Client: The target is a DUF6415 family natural product biosynthesis protein from Streptomyces. Its site mixes nonpolar helical surface with charged side chains and loops, so a binder must displace water from both kinds of chemistry.

The target sequence is: MVTVTGSATTHPALAGYVCNDTATVRRALAGLRRSLAAEAVTDQVYSDLNAVLDWHADPTSDQILLITERLRATTVLLIGVVPRLVHPYPTEAMLRLLDVSARHPQPDETLGHVRRLALAVLSVLDLLGDAAP

The starting minibinder, 87 residues long, is: MSEEEKEEKEEKKEEIKEALEKIEDLKEKLPKHIEDEEDKESLLIILSKLEKWLKKFLKNDDDDWDPEYVLRLAINFIEFFEWFLKE

Computed backbone of the complex, before any changes:
């Protein structure tokens, strides 16, 4: 039997240290969550961030579109991973990332948009790096 | 609008309605399973944001937002917590 709690308040016998199957399951899930974070953050993501954030960067329109879509796909993975791995939950960073990622930029703002998206993704990735035990 | 496009839009509306039902269920269940008040409040804020977007799309509001993408965001957020809460 598996219960989902942030701490041991589900039952007195599961007070987090007496434990029990629940504590073992939580440790296994933490290992899985760290593995899922590794799948969400690939070498391609870091390459994309450099391609739009480096001060010498001059990406083409095709590169901007492709990187935007890849960073949006990364954001879909991050929304599921971050609540598992980052505590306290980074509400402001996630709201910023969600807002930028879900918006259609005007055709003349695609470079500014992908840079804002990349910065929002990077901010969340920094939090994931800090949260690893 | 072609008949295929009309059917595709209706299928998306049904997916949105299903996601909204799951969000409402999660809003009721998550507080019971998360003890940290700050995490609890924050996750409910994210769920409410997704809910607001999905309800707006169900009304066929035309704006700068991408409904298929937001649905993917919502589904991925929902699926982890449903799996976790059911087990």
């Amino acid at each position: 039997m598996v219960t989902v709690t942030g701490s041991a308040t589900t039952h007195p016998a599961l007070a987090g240290y007496v434990c029990n199957d629940t504590a073992t399951v939580r440790r296994a899930l933490a290992g899985l969550r760290r593995s899922l974070a590794a799948e969400a953050v690939t070498d391609q993501v870091y390459s994309d961030l450099n391609a739009v954030l480096d001060w010498h960067a001059d990406p083409t329109s095709d590169q901007i579109l492709l990187i935007t879509e890849r960073l949006r796909a990364t954001t879909v993975l991050l929304i599921g991973v971050v609540p598992r791995l980052v505590h306290p939950y980074p509400t402001e960073a996630m709201l910023r990332l969600l807002d930028v990622s879900a918006r259609h930029p005007q055709p003349d703002e695609t470079l500014g948009h992908v840079r804002r998206l990349a910065l929002a993704v990077l901010s969340v990735l920094d939090l994931l790096g800090d949260a690893a035990p | 609008m072609s008949e295929e496009e009309k059917e595709e839009k209706e299928e998306k509306k049904e997916e949105i309605k299903e996601a909204l039902e799951k969000i409402e269920d999660l809003k009721e269940k998550l507080p019971k399973h998360i003890e940290d008040e700050e995490d609890k409040e924050s996750l409910l804020i994210i769920l409410s944001k997704l809910e607001k977007w999905l309800k707006k799309f169900l009304k066929n509001d035309d704006d700068d937002w991408d409904p298929e993408y937001v649905l993917r965001l919502a589904i991925n957020f929902i699926e982890f917590f449903e799996w976790f809460l059911k087990e």

How do they meet?

Consultant: Binder helix 2 runs past target Y89, T91 and L95, helix 3 lies along target V76, I79 and P83, and the loop between them reaches target A102 through H104. Nobody has measured binding here; every structure and effect comes from computational prediction. Each trial is compared with the parent sequence, meaning the best design up to that point.

Client: What does the binder change E35K do?

Consultant: Predicted binding is about the same, so the parent sequence stays. Neither glutamate nor lysine at this loop position keeps in touch with the target, which probably explains why reversing the charge matters so little.

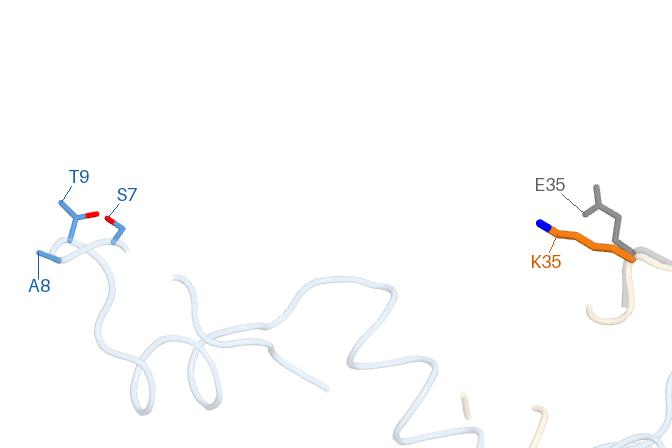
E35K near target S7, A8 and T9, with the old side chain in gray, the new one in orange and target residues in blue. Throughout, dashed lines are the polar contacts of just the one model drawn; the text goes by what most predictions agree on, which may be fewer bonds.

Client: And I46F?

Consultant: It is computed to be neutral and is not kept. The isoleucine in helix 2 rests against target Y89, L95 and L98. The ring keeps Y89 and L95 but trades L98 for I79 and M94, while binder K49 loses its salt bridge to target D99. Gains and losses may cancel.

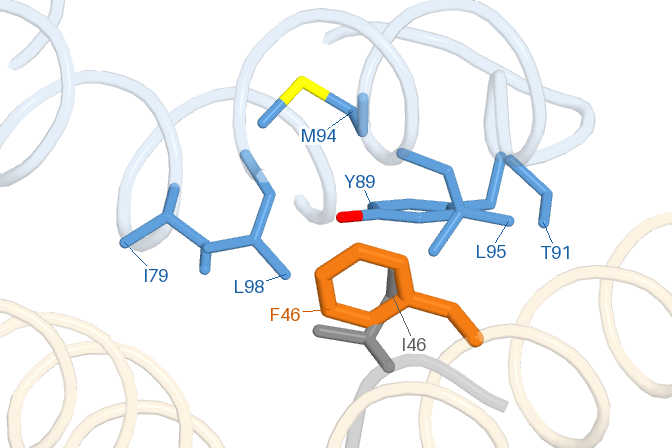
I46F among target I79, Y89, M94, L95 and L98.

Client: What about L73T?

Consultant: It is predicted to destabilize the complex severely and is discarded. The leucine in helix 3 nestles among target T75, V76, I79 and L98; with threonine, the binder cannot be placed reliably. A shorter, more polar side chain presumably fills this greasy patch poorly.

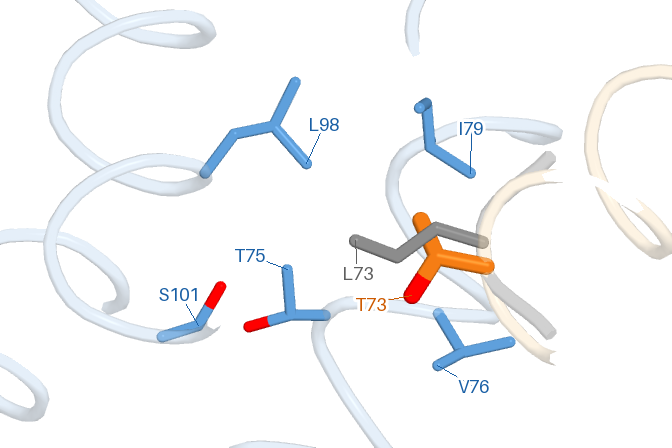
L73T with target T75, V76, I79 and L98.

Client: How does W65Y fare?

Consultant: It is predicted to strengthen binding and enters the parent sequence. The loop tryptophan lies against target D99, A102 and R103. Tyrosine preserves those contacts and adds hydrogen bonds to D99 and R103, so a ring tipped with a hydroxyl seems to suit this charged edge.

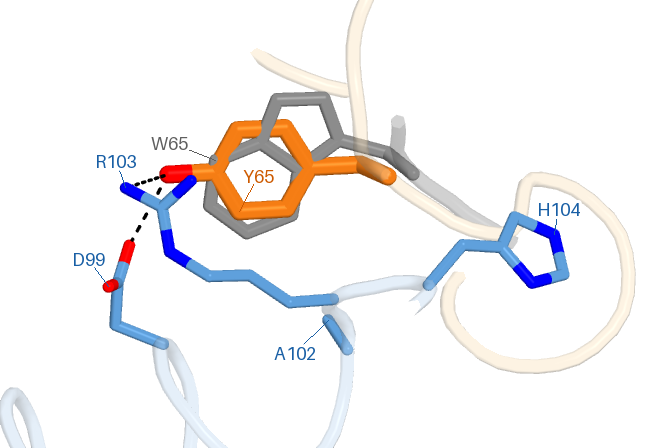
W65Y beside target D99, A102, R103 and H104.

Client: What happens with Y69V+F77Y+F81H?

Consultant: Predicted binding is weaker, and these helix 3 changes are dropped. Valine gives up the tyrosine's hydrogen bond to the backbone of target R72 and its contacts with V76 and S101. Binder Y77 still meets target I79, H81 only grazes target P83, and binder D66 loses its salt bridge to target R72. No single change can be blamed.

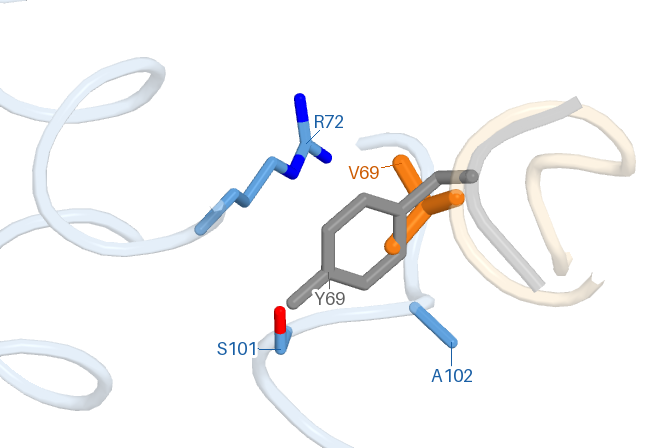
Y69V near target R72, S101 and A102, with the old binder overlaid on the new pose.

Client: And D39Q+L43F+I46F?

Consultant: The set is predicted to stabilize the complex, and all three join W65Y in the parent sequence. In helix 2, Q39 keeps the hydrogen bond to target H87 and also leans on it, while binder S42 takes over bonding to the backbone of target Y89. F43 covers target P83 and Y89 as leucine does, F46 meets target Y89, T91 and L95, and binder K49 gains a salt bridge to target E92. The rings may fit better around Y89, but I46F alone is neutral, so credit stays with the combination.

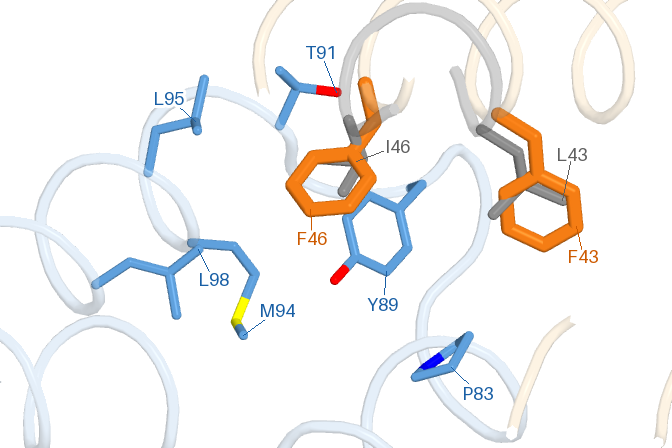
I46F and L43F near target P83, Y89, T91 and L95, with the old binder overlaid on the new pose.

Client: What comes of Q39D+K49A+R72E?

Consultant: It is computed to be unfavorable and is not adopted. D39 still bonds to target H87, and binder E72, like the arginine, touches target V76. Alanine retains target L95 but loses the lysine's contact with T91 and salt bridge to E92. Binder W53 and K56 also lose polar links to target D99. Those losses may contribute, though the trial cannot separate the changes.

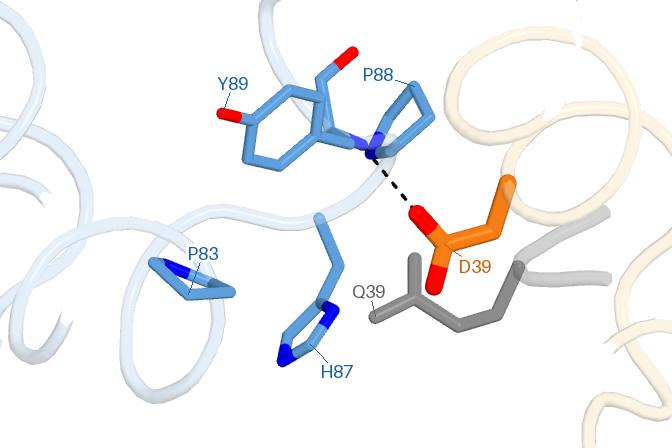
Q39D with target P83, H87, P88 and Y89.

Client: How about F46Q+L73K+F77Y?

Consultant: Predicted binding is far weaker, with no dependable bound arrangement, so the parent sequence stands. There, F46 covers target Y89, T91 and L95, while L73 and F77 share target I79 and L98. Burying polar or charged groups here probably costs too much lost hydration, which agrees with L73T without singling out the lysine.

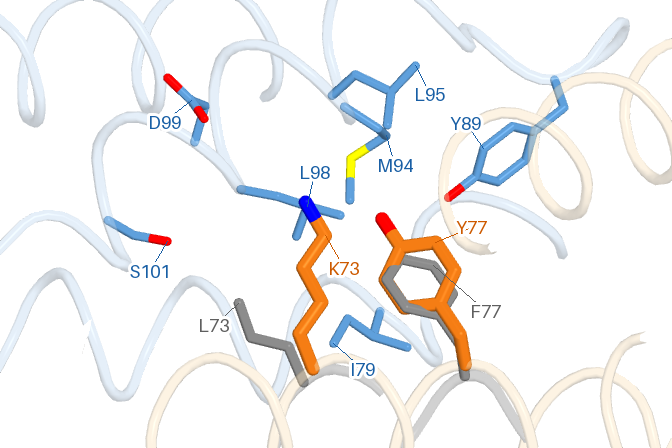
L73K and F77Y near target I79, M94 and L98, with the variant overlaid on the earlier design's pose.

Client: What does S42G do?

Consultant: It is predicted to diminish binding and is left out. The serine fits against target P88 and Y89 and hydrogen bonds to the Y89 backbone. Glycine merely skims target Y89 and T91. Losing that bond is a plausible cause, and glycine also tends to loosen helices.

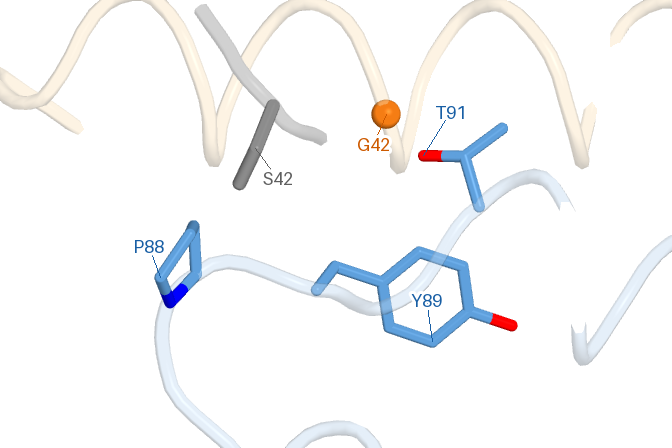
S42G beside target P88, Y89 and T91.

Client: And the binder's R72E by itself?

Consultant: Predicted binding is essentially unchanged, and arginine stays. Either side chain rests on target V76, probably through its carbon stem, so charge seems unimportant. This points to Q39D, K49A or the combination as the source of the earlier setback.

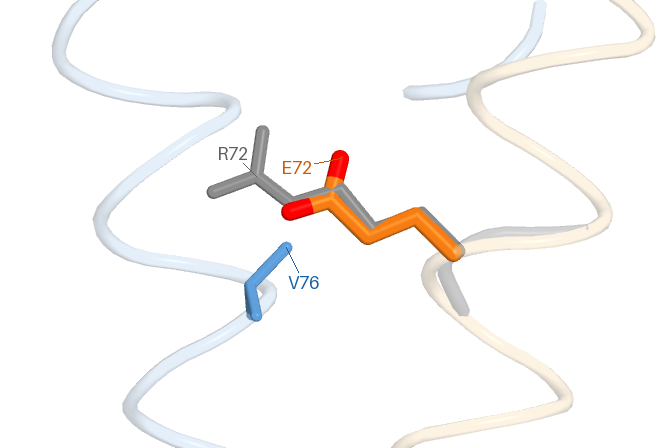
Binder R72E next to target V76.

Client: What about D64V?

Consultant: It is predicted to weaken binding and is set aside. The loop keeps its backbone hydrogen bond with target H104, and valine adds contact with target R103. Elsewhere, binder K56 loses its salt bridge to target D99, and Q39 no longer leans on target H87. The local contacts do not explain the decline.

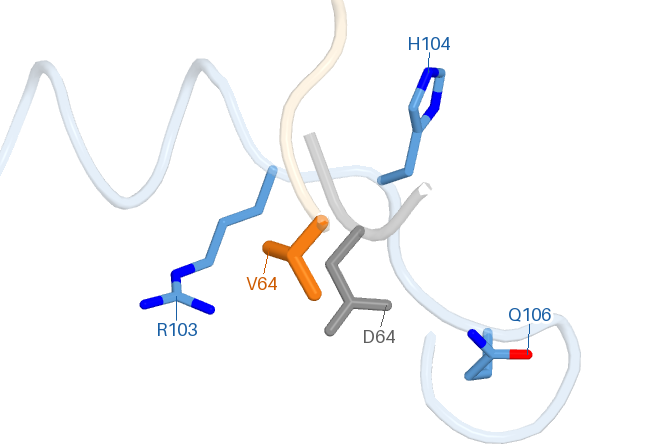
D64V with target R103, H104 and Q106.

Client: How does F80D turn out?

Consultant: It is computed to be highly unfavorable, so phenylalanine remains. The ring in helix 3 spans target G80, P83 and R84. Aspartate touches target I79 and G80 and bonds to the G80 backbone, but leaves P83 and R84. That bond apparently cannot repay the lost ring surface and a partly buried charge.

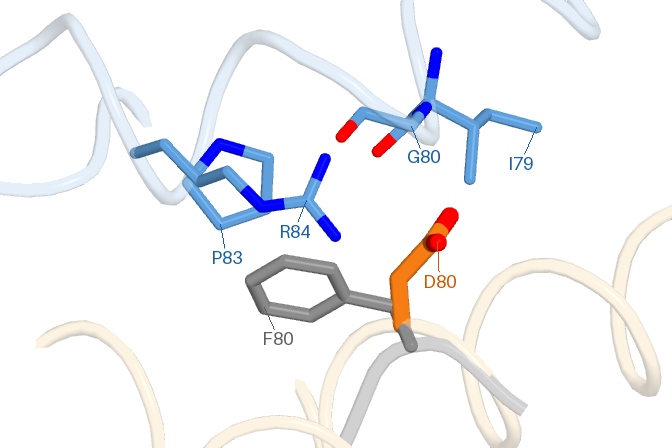
F80D against target I79, G80, P83 and R84.

Client: And K56S?

Consultant: Predicted binding holds level, and the parent sequence is retained. Serine loses the lysine's salt bridge from helix 2 to target D99 and makes no lasting contact. The bridge appears dispensable, as exposed ion pairs often are, so its loss is a poor explanation for the D64V result.

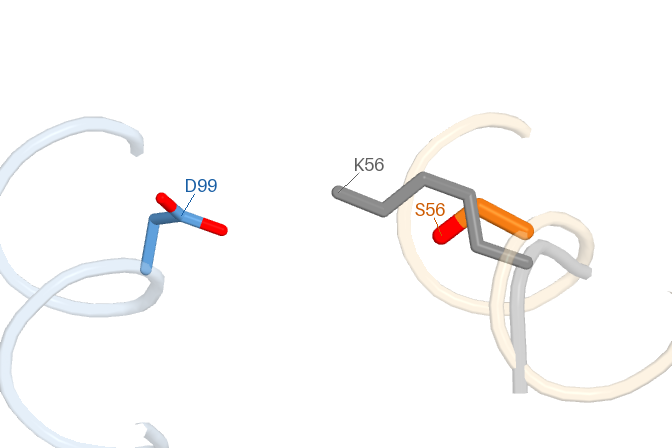
K56S near target D99.

Client: What is the effect of N76T?

Consultant: It is computed to make no real difference and is not carried forward. Both side chains sit against target V76 and I79, so either small polar residue seems adequate here in helix 3. Binder Y69 gains a hydrogen bond to target S101 without evident benefit.

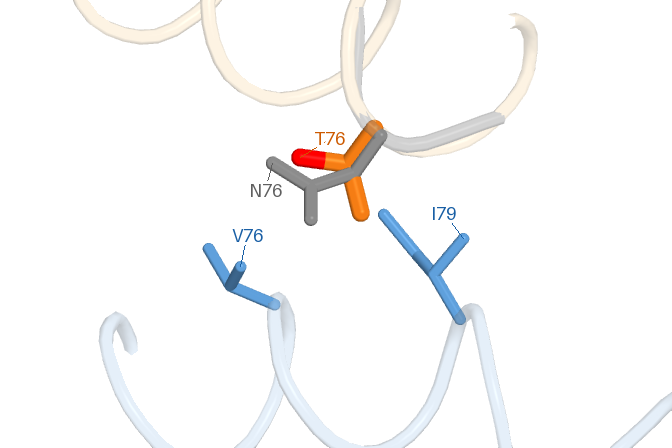
N76T beside target V76 and I79.

Client: What about D64V+N76T+E87D?

Consultant: Predicted binding is comparable, so nothing is adopted. V64 again keeps the backbone bond to target H104 and touches R103, T76 meets target V76 and I79, and binder position 87 has no steady partner before or after. The contacts do not show why D64V is tolerated here but not alone.

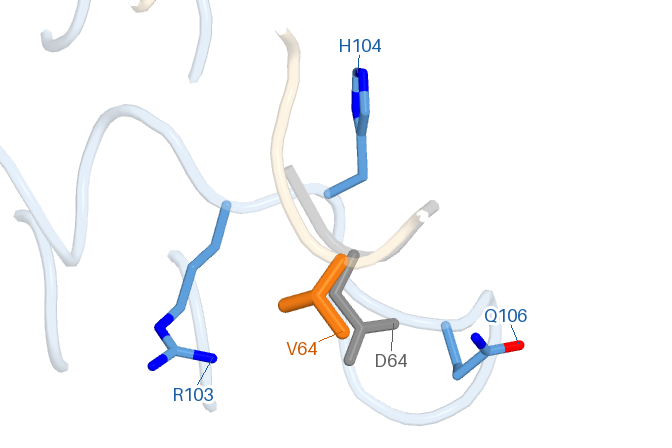
D64V near target R103, H104 and Q106.

Client: How does E38K+R72Q+F77D do?

Consultant: It is predicted to destabilize the complex and is dropped. Binder K38 and Q72 only brush target P88 and V76, respectively, which the original residues contact more fully. D77 keeps target I79 but loses L98. A carboxylate on that nonpolar surface is a likely liability, though it is not tested alone.

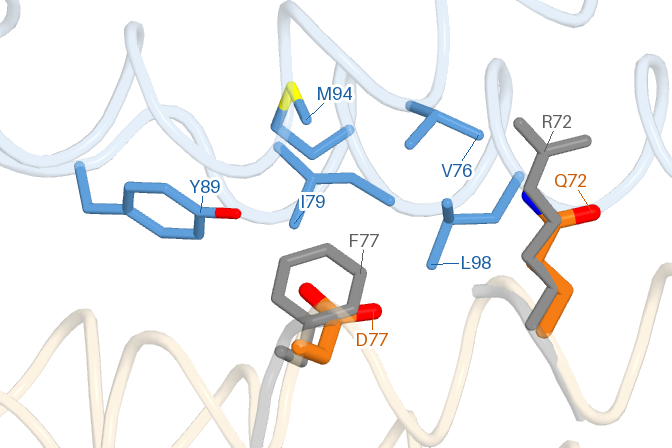
F77D and binder R72Q with target V76, I79 and L98.

Client: And E38K+F46L+V70Y?

Consultant: This is predicted to diminish binding sharply, and the parent sequence stays. K38 loses target P88, and L46 keeps target Y89 but not T91 or L95. Y70 makes fuller contact with target A102 than valine does, yet binder Q39 loses target H87. Helix 2 seems to lose its hold, but which change drives that is unresolved.

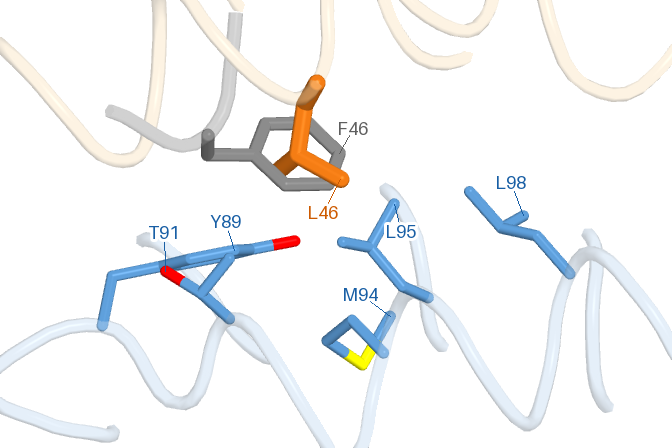
F46L among target Y89, T91, M94, L95 and L98.

Client: What happens with K49V+D64P+Y69F?

Consultant: The set is computed to be roughly neutral and is not kept. V49 loses the salt bridge to target E92 and scarcely reaches L95, while P64 preserves the backbone bond with target H104. F69 loses the hydrogen bond to the backbone of target R72 but still covers R72, V76, S101 and A102. The ring may matter more than its hydroxyl, although the changes could offset one another.

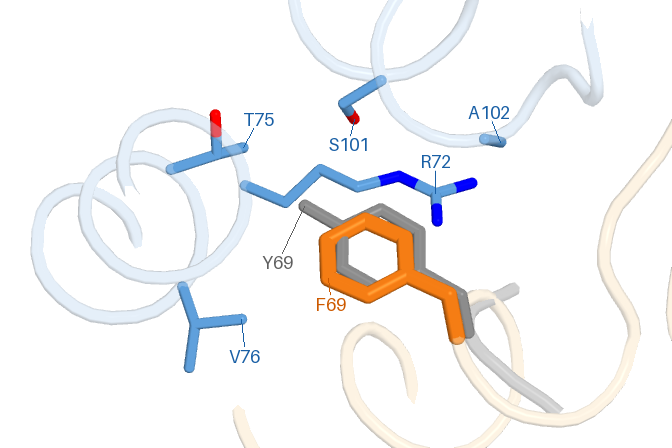
Y69F with target R72, V76, S101 and A102.

Client: Which design is best overall?

Consultant: The one carrying D39Q+L43F+I46F+W65Y. Its predicted binding is far stronger than the starting design's, and its interface is modelled with confidence.

Its sequence is: MSEEEKEEKEEKKEEIKEALEKIEDLKEKLPKHIEDEEQKESFLIFLSKLEKWLKKFLKNDDDDYDPEYVLRLAINFIEFFEWFLKE

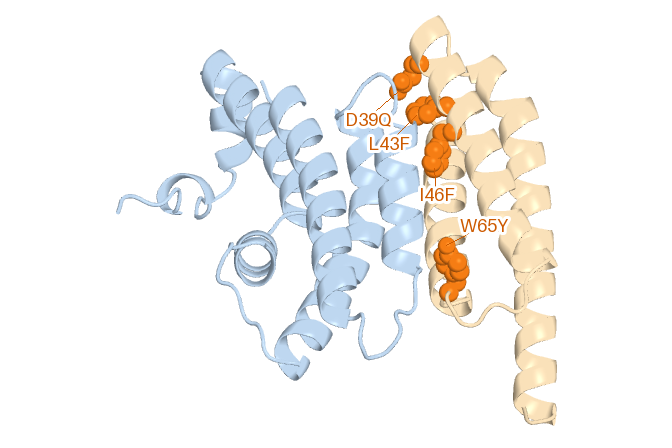
The whole final complex, with the target pale blue, the binder pale orange and side chains that differ from the start as orange spheres.

Client: So what does this target want from a binder?

Consultant: The predictions favor large nonpolar side chains at the center. On helix 3, that means L73 and F77 over target I79 and L98, and F80 across target G80, P83 and R84; single changes support positions 73 and 80 most directly. On helix 2, they favor F43 and F46 around target Y89 together with Q39 at target H87, a benefit seen only as a set.

Toward the edges, they favor well-placed hydrogen bonds: a serine at binder position 42 for the backbone of target Y89, and a tyrosine at 65 for target D99. An aromatic ring at binder position 69 also seems useful. Binder W53 covers target L98 and A102, and the binder loop pairs its backbone with target A102 and H104, though no trial isolates their worth.

Binder positions 35, 56, 72 and 76 tolerate the single changes tried, while 64 depends on context. The predictions argue against glycine at binder position 42 and, above all, against putting smaller polar or charged side chains in place of the central leucine and phenylalanines, even where a new hydrogen bond can form.